# Antibody variants against a putative transcriptional regulator

The target is the site-specific DNA-methyltransferase (cytosine-specific)-putative transcriptional regulator from Planctomycetota, possibly a single domain of it.

Target sequence: MTKLTEYVKTAEAAEILGVAQNTLRKWAARGDIPMHRNPANGYRLFRRSDLDAFLERTARPVNEKATIRRKAT

Starting antibody Fv, numbered sequentially along each chain: VH: QVQLVQSGAEVKKPGASVKVSCKASGYNVTDYDINWVRQAPGQGLEWMGGIDFNNGKKYYDEKFQGRVTMTRDTSISTAYMELSRLRSDDTAVYYCARERDDDDLTFAYWGQGTTVTVSS VL: DIQMTQSPSFLSASVGDRVTITCRASQSIGDWLAWYQQKPEKAPKRLIYKASNLDSGVPSRFSGSGSGTEFTLTISSLQPEDFATYYCQQDWDLPDTFGQGTKLEIK

The two are predicted to dock like this:
């Protein structure tokens, strides 16, 4: 049973990944990161372990400059 | 009601910089990004980039990388776009825009536009 | 980058005509496409989002269809206030890109 305390909303997930919220929204919509919805209210939820796994799979600079979103291929 | 109100028209010389403001009202600004789109006279729409109003992360079209800086001030609900080393072909109307919601990232809300004229 | 190509670039039509404007993406964008109307010296106004959804307050004579790479905007019976320039926009991947526009003028 997955507890809601292990999930974060879009804004916090974007901060964890170091990207803009719209970047994360596009990635989630394309299936690049697993996204869940709270069945009671429809909020987008991201599991912290999925965010950590995404960071481990992708090498990227840790800086404050804008990050170019992944291009469709 | 969502409103985006932009700063007034600017006349600049080549080599100068311009900073356009976009004041947002009618919503929680930290929930959305602000995007910037320009339109040269008689031409189509050109996306420049955007900024997450919450965390300040930016994303730019490669064409403007190195010349554009997008910022925001959450305390006054205002986003800024600064374009440096202006050329005559930067003459355009500059718009700020916001998406409708997190399932629809195209631009439902637009500012009134800011005309920037670059001439010698 | 995803290129968006509109057809036709220019269209002359009469009040009451049925008008169809097409937009083609250089790669599949699913249904991540919007249509905008722009009148002279005005900001663009979004008409259609997600290829086929009518925005609030947009007359029902406007409709959108398509997915993947081919999209259409249709005006079923042209009205005097519909003479404008129309743009499509993809939002599948960055940079966000617009079609070059279709100018719709009164015949």

All structures and binding changes here are predictions of a computational model, not measurements.

## Variant 1

Problem: In the starting design, our first baseline, light Asp93 in CDR-L3 forms a salt bridge with target Arg30. What follows from mutating light Asp93 to Gly?

Solution: Predicted affinity is about unchanged, and the baseline stays. Glycine only grazes target Lys26 and Arg30, while heavy Asn55 gains contact with target Glu15. The salt bridge seems to contribute little.

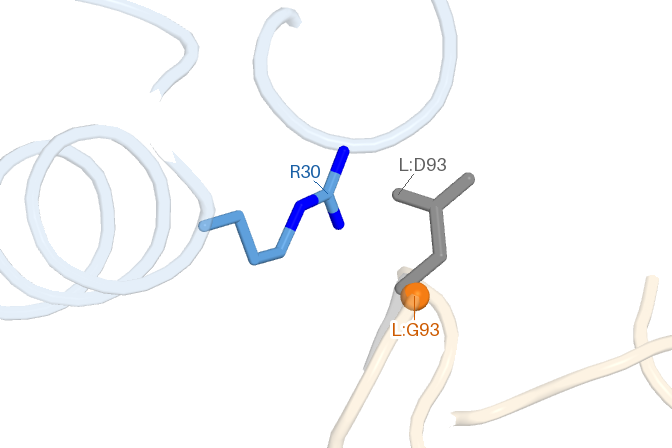
Light Asp93 to Gly is shown beside target Arg30, with the old residue gray, the new one orange and the target blue. Only one of the repeated predictions is pictured each time, with dashes for its possible hydrogen bonds; some don't hold up in repeat predictions, and the text doesn't count them.

## Variant 2

Problem: Light Asp91, in the same loop, pairs with the charge of target Lys26. How does light Asp91 to Ser fare?

Solution: Predicted affinity rises sharply, and this becomes the baseline. Light Ser91 hydrogen-bonds to target Lys26 through its backbone, and heavy Asp102 gains a hydrogen bond to target Thr10. Light Asp96 already pairs with that lysine, so a second carboxylate may cost more in lost hydration and repulsion than it returns.

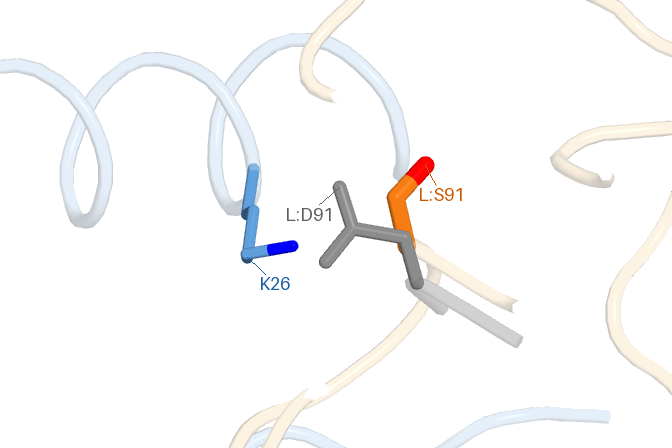
Light Asp91 to Ser is shown with target Lys26.

## Variant 3

Problem: Heavy Glu99 in CDR-H3 hydrogen-bonds to target Asn22 and forms a salt bridge with target Arg25. What does heavy Glu99 to Thr do?

Solution: The variant scores above the baseline and replaces it. Threonine hardly reaches target Asn22, and heavy Tyr59 loses a hydrogen bond to that residue, though heavy Asp102 now packs against target Thr10. These contacts do not readily explain the gain; removing a charge from a very acidic loop may help.

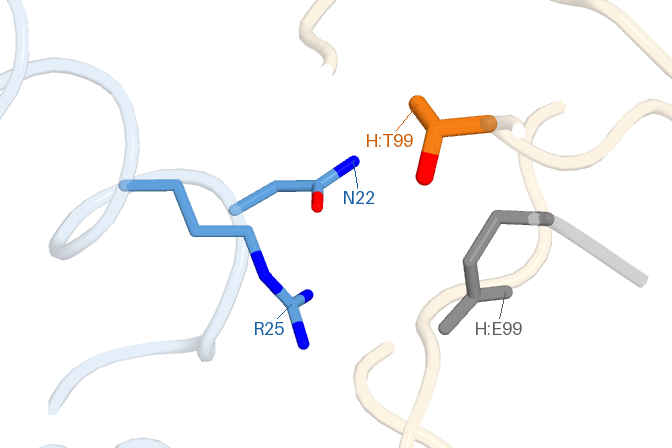
Heavy Glu99 to Thr appears with target Asn22 and Arg25.

## Variant 4

Problem: Light Asp93 still pairs with target Arg30. Does light Asp93 to Ser, which keeps a polar side chain, make a difference?

Solution: It scores level with the baseline and is not kept. Serine makes only faint contact with the arginine, again suggesting that this salt bridge is dispensable.

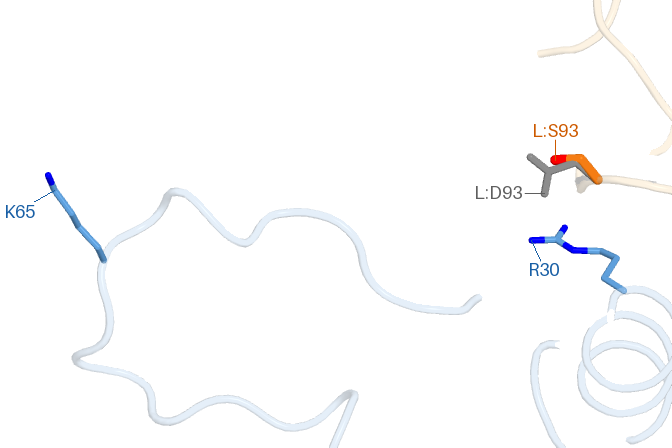
Light Asp93 to Ser is drawn with target Arg30 and Lys65.

## Variant 5

Problem: Heavy Leu105 in CDR-H3 lies against Arg25 and Lys26 on a target helix. What happens on mutating heavy Leu105 to Gly?

Solution: Predicted affinity falls steeply, so leucine stays. No reliable pose emerges. Leucine probably covers the hydrocarbon stems of those two basic residues, which glycine cannot do, and glycine may also loosen the loop.

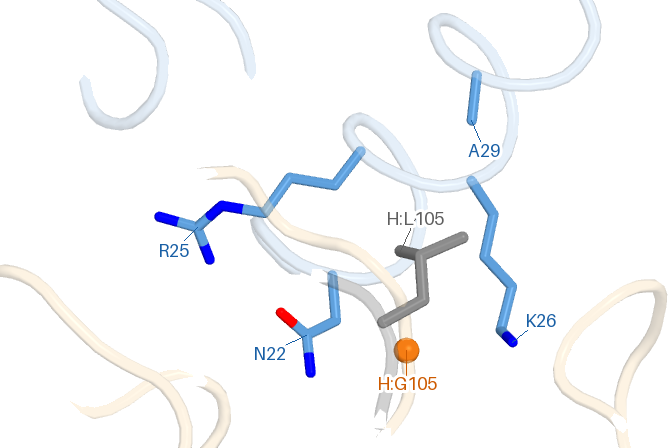
Heavy Leu105 to Gly is shown with target Asn22, Arg25, Lys26 and Ala29.

## Variant 6

Problem: In CDR-H2, heavy Asn55 hydrogen-bonds to the backbone of target Val19, and heavy Lys57 rests on the target loop of Gly18, Val19 and Ala20. What comes of combining heavy Asn55 to His with heavy Lys57 to Ile?

Solution: The pair scores below the baseline and is dropped. Histidine keeps the hydrogen bond and meets target Glu15, while isoleucine covers target Gly18 and Val19 but misses Ala20. A ring and a branched side chain may fit poorly together here, but their effects cannot be separated.

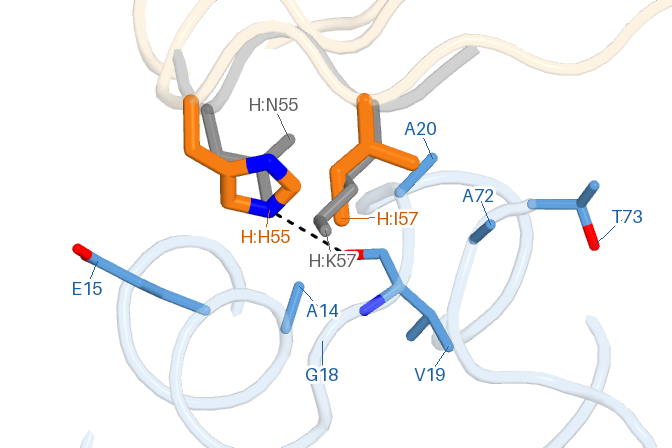
Heavy Asn55 to His and heavy Lys57 to Ile appear with target Glu15, Gly18, Val19 and Ala20.

## Variant 7

Problem: Heavy Asp33 in CDR-H1 touches target Asn22 and hydrogen-bonds to its backbone, while heavy Asp103 in CDR-H3 forms salt bridges with target strand residues Arg37 and Arg44. What about heavy Asp33 to Tyr plus heavy Asp103 to Gly?

Solution: This scores far below the baseline, which stands. The complex cannot be modelled with confidence. Crowding by tyrosine, the loss of the salt bridges, or both could be responsible.

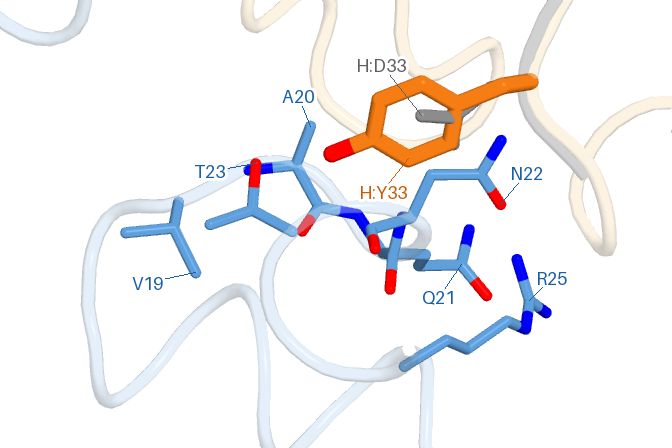
Heavy Asp33 to Tyr is drawn with target Gln21, Asn22, Thr23 and Arg25.

## Variant 8

Problem: Heavy Asp33 holds target Asn22, and heavy Asp102 in CDR-H3 hydrogen-bonds to target Thr10, pairs with Arg25 and leans on Arg44. How does heavy Asp33 to Lys with heavy Asp102 to Leu compare?

Solution: Predicted affinity falls a long way, and neither mutation is kept. With no dependable pose, we can only infer that removing two acids and adding a positive charge suits this arginine-rich surface poorly. Either mutation might dominate.

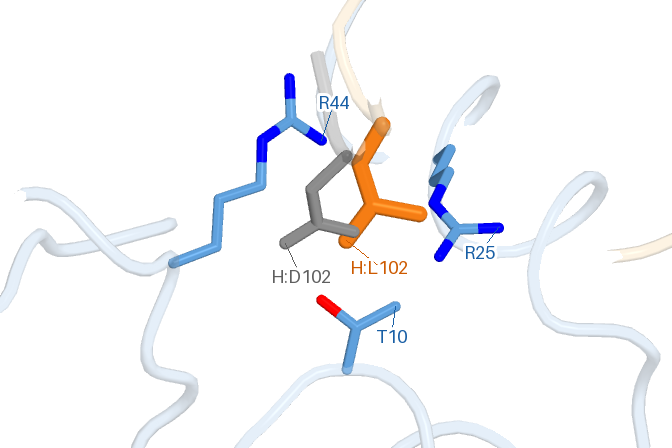
Heavy Asp102 to Leu is shown with target Thr10, Arg25 and Arg44.

## Variant 9

Problem: Heavy Asp52 in CDR-H2 sits against target Ala20 and Gln21, hydrogen-bonding to both the backbone and side chain of the glutamine. What is the effect of heavy Asp52 to Asn?

Solution: The variant scores far below the baseline and is set aside, its placement uncertain. Asparagine has nearly the same shape but loses the charge and swaps an acceptor oxygen for a donor group. The hydrogen bonds here probably depend on the carboxylate.

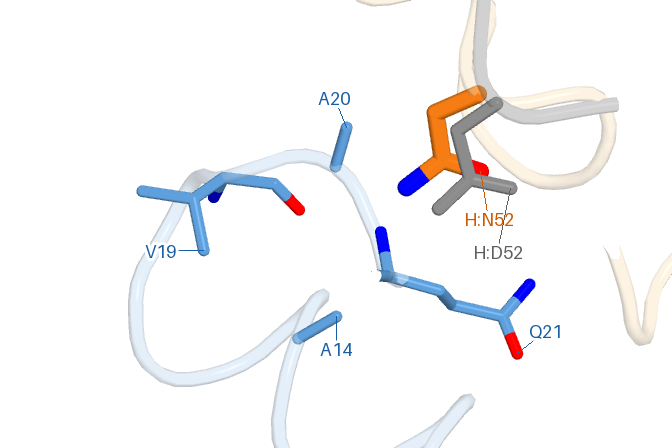
Heavy Asp52 to Asn appears with target Ala14, Val19, Ala20 and Gln21.

## Variant 10

Problem: Heavy Lys57 stretches across target Gly18, Val19 and Ala20. Where does heavy Lys57 to Asn land?

Solution: Predicted affinity holds roughly steady, and the baseline remains. Asparagine still contacts target Val19 and Ala20, so neither the length nor the charge of lysine appears essential.

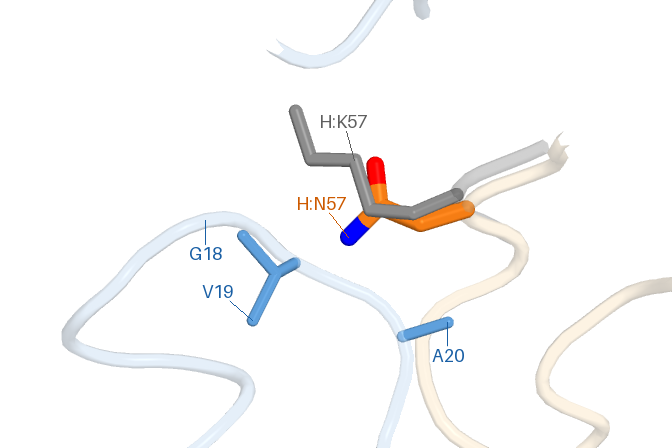
Heavy Lys57 to Asn is drawn with target Gly18, Val19 and Ala20.

## Variant 11

Problem: The backbone of heavy Asp31 in CDR-H1 hydrogen-bonds to target Arg25, and heavy Tyr59 in CDR-H2 contacts target Ala20 and Ile68. What do heavy Asp31 to Lys and heavy Tyr59 to Ile do together?

Solution: Predicted affinity falls, and both are discarded. Lysine keeps the backbone bond to target Arg25 and heavy Asp102 adds another, but isoleucine only brushes target Thr23, Lys71 and Ala72. Lost aromatic packing or a positive charge near the arginine could explain the decline.

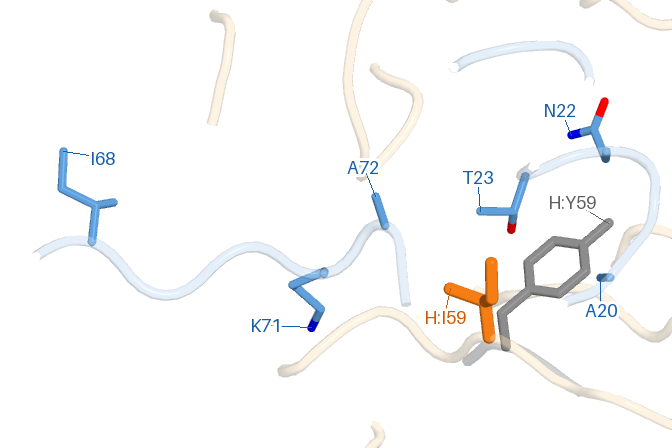
Heavy Tyr59 to Ile is shown with target Ala20, Thr23, Ile68, Lys71 and Ala72.

## Variant 12

Problem: Light Trp32 in CDR-L1 covers target Ala29, and light Asp96 in CDR-L3 forms a salt bridge with target Lys26. What should we expect from light Trp32 to Met with light Asp96 to Tyr?

Solution: The pair scores far below the baseline and is not adopted. No convincing pose is found. The mutations remove both a broad ring and the acidic partner of target Lys26, and either loss might matter.

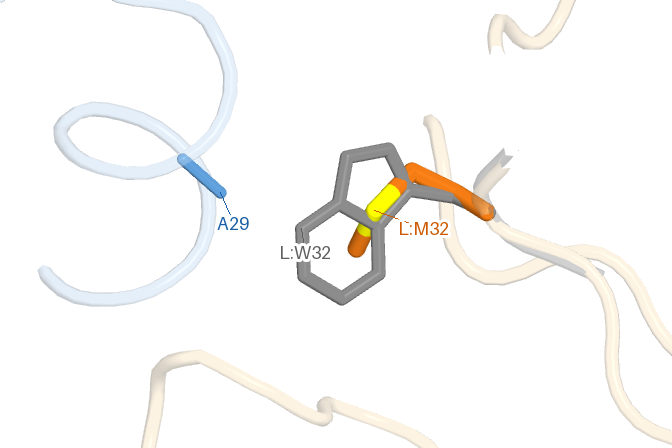
Light Trp32 to Met appears with target Ala29.

## Variant 13

Problem: Light Trp92 in CDR-L3 packs against target Arg30 and hydrogen-bonds to it through its own backbone. How does light Trp92 to Asp, placing an acid by the arginine, turn out?

Solution: Predicted affinity falls heavily, so tryptophan stays. The binding geometry is left unresolved. The arginine probably gains more from a large aromatic surface than from another acid next to light Asp93.

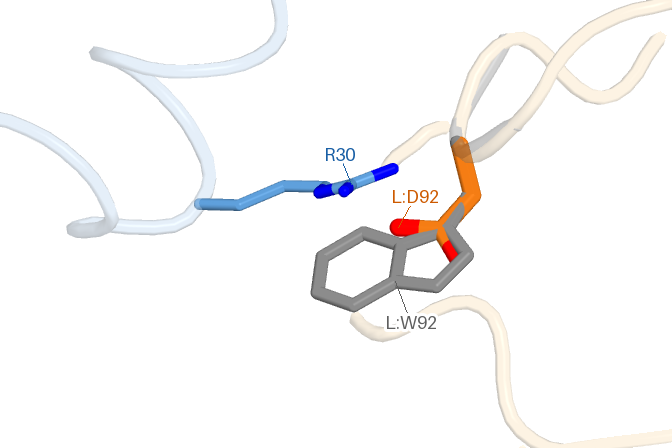
Light Trp92 to Asp is drawn with target Arg30.

## Variant 14

Problem: Heavy Lys57 lies along target Gly18, Val19 and Ala20, whereas light Pro95 in CDR-L3 has no lasting target contact. What results from heavy Lys57 to Ile with light Pro95 to Leu?

Solution: Predicted affinity rises, and both mutations enter the baseline. Isoleucine covers the same three residues, and the new leucine only skims target Lys26, but its neighbours change partners. Light Asp93 and Leu94 gain backbone hydrogen bonds to target Lys26, and light Leu94 meets target Thr23. Light Ser91 loses its backbone bond, light Asp93 its salt bridge, and heavy Asp102 its packing against target Thr10.

Removing proline may let CDR-L3 settle differently on the helix, though neither mutation is tested alone.

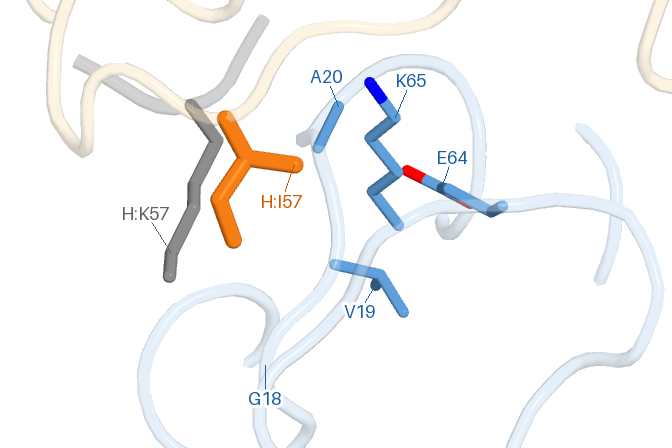
Heavy Lys57 to Ile is shown with target Gly18, Val19 and Ala20.

## Variant 15

Problem: Heavy Leu105 rests on two positively charged target residues, Arg25 and Lys26. What does heavy Leu105 to Asp bring?

Solution: It scores far below the baseline, which keeps leucine. The aspartate forms a salt bridge with target Arg44 while heavy Asp103 loses its own to that residue. Heavy Asp102 picks up target Tyr43, and a backbone bond to target Lys26 passes from light Leu94 to light Ser91. As with glycine, lost nonpolar packing is the likely cost.

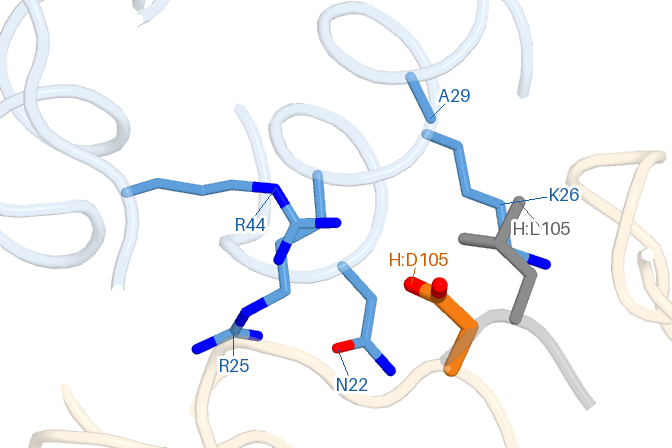
Heavy Leu105 to Asp appears with target Arg25, Lys26 and Arg44.

## Variant 16

Problem: Heavy Thr99 makes only slight contact with target Asn22. What happens with a larger side chain, heavy Thr99 to His?

Solution: The variant scores about even with the baseline, so threonine stays. Histidine hydrogen-bonds to target Asn22 and packs against it and Arg25, while light Leu94 loses its backbone bond to target Lys26. Avoiding the glutamate may matter more at this position than adding contacts.

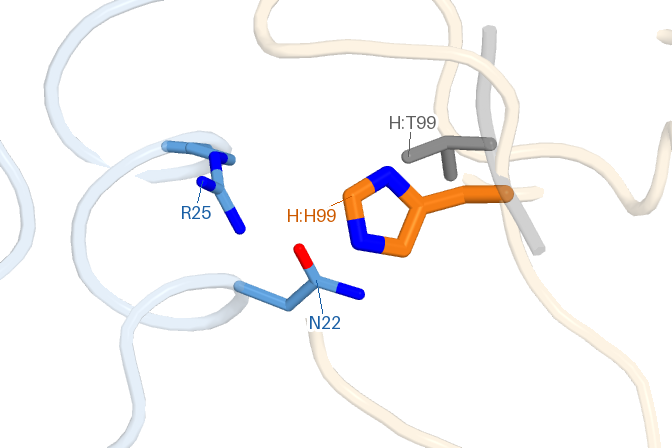
Heavy Thr99 to His is drawn with target Asn22 and Arg25.

## Variant 17

Problem: Heavy Asp52 still touches target Ala20 and hydrogen-bonds to target Gln21. How does heavy Asp52 to Trp fare?

Solution: Predicted affinity falls sharply, and the baseline holds. The model gives no trustworthy pose. Bulk may contribute, but since asparagine also does badly, the missing carboxylate is the simpler explanation.

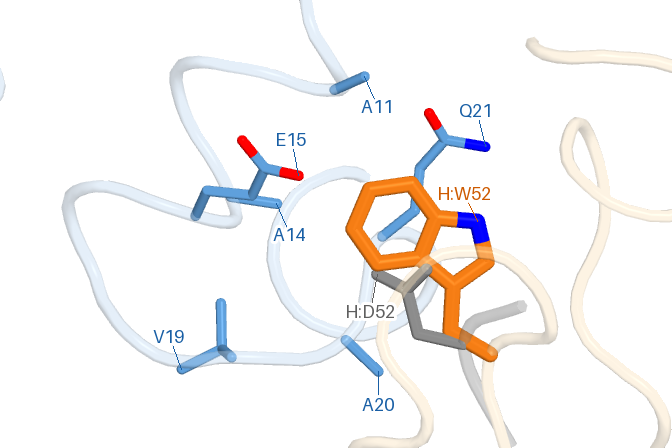
Heavy Asp52 to Trp is shown with target Ala14, Glu15, Val19, Ala20 and Gln21.

## What the target wants from a binder

The best design is variant 14, which scores far above the start and has a confidently predicted interface. It carries heavy Lys57 to Ile, heavy Glu99 to Thr, light Asp91 to Ser and light Pro95 to Leu.

Final sequence: VH: QVQLVQSGAEVKKPGASVKVSCKASGYNVTDYDINWVRQAPGQGLEWMGGIDFNNGIKYYDEKFQGRVTMTRDTSISTAYMELSRLRSDDTAVYYCARTRDDDDLTFAYWGQGTTVTVSS VL: DIQMTQSPSFLSASVGDRVTITCRASQSIGDWLAWYQQKPEKAPKRLIYKASNLDSGVPSRFSGSGSGTEFTLTISSLQPEDFATYYCQQSWDLLDTFGQGTKLEIK

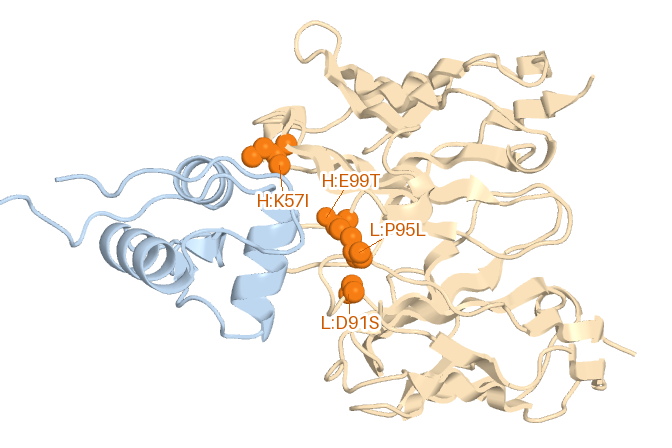
The final complex shows the target in pale blue and the antibody in pale orange, with side chains that differ from the start as orange spheres.

The predictions favor acids at specific sites, most clearly heavy Asp52 against target Gln21. They also favor keeping heavy Asp33 at target Asn22, heavy Asp102 and Asp103 among target Arg25, Arg37 and Arg44, and light Asp96 at target Lys26, although that evidence comes from paired mutations.

Along the target helix, they favor substantial nonpolar side chains: heavy Leu105 on target Arg25 and Lys26, and light Trp92 on target Arg30. The rings of light Trp32 and heavy Tyr59 may help too. Serine is preferred at light 91 and threonine or histidine at heavy 99, and heavy Ile57 with light Leu95 is favored as a pair. Light 93 tolerates glycine or serine.

Above all, the predictions argue against answering every positive charge on this target with an acid. They favor a few well-placed carboxylates, neutral residues beside them, and intact packing over the basic side chains.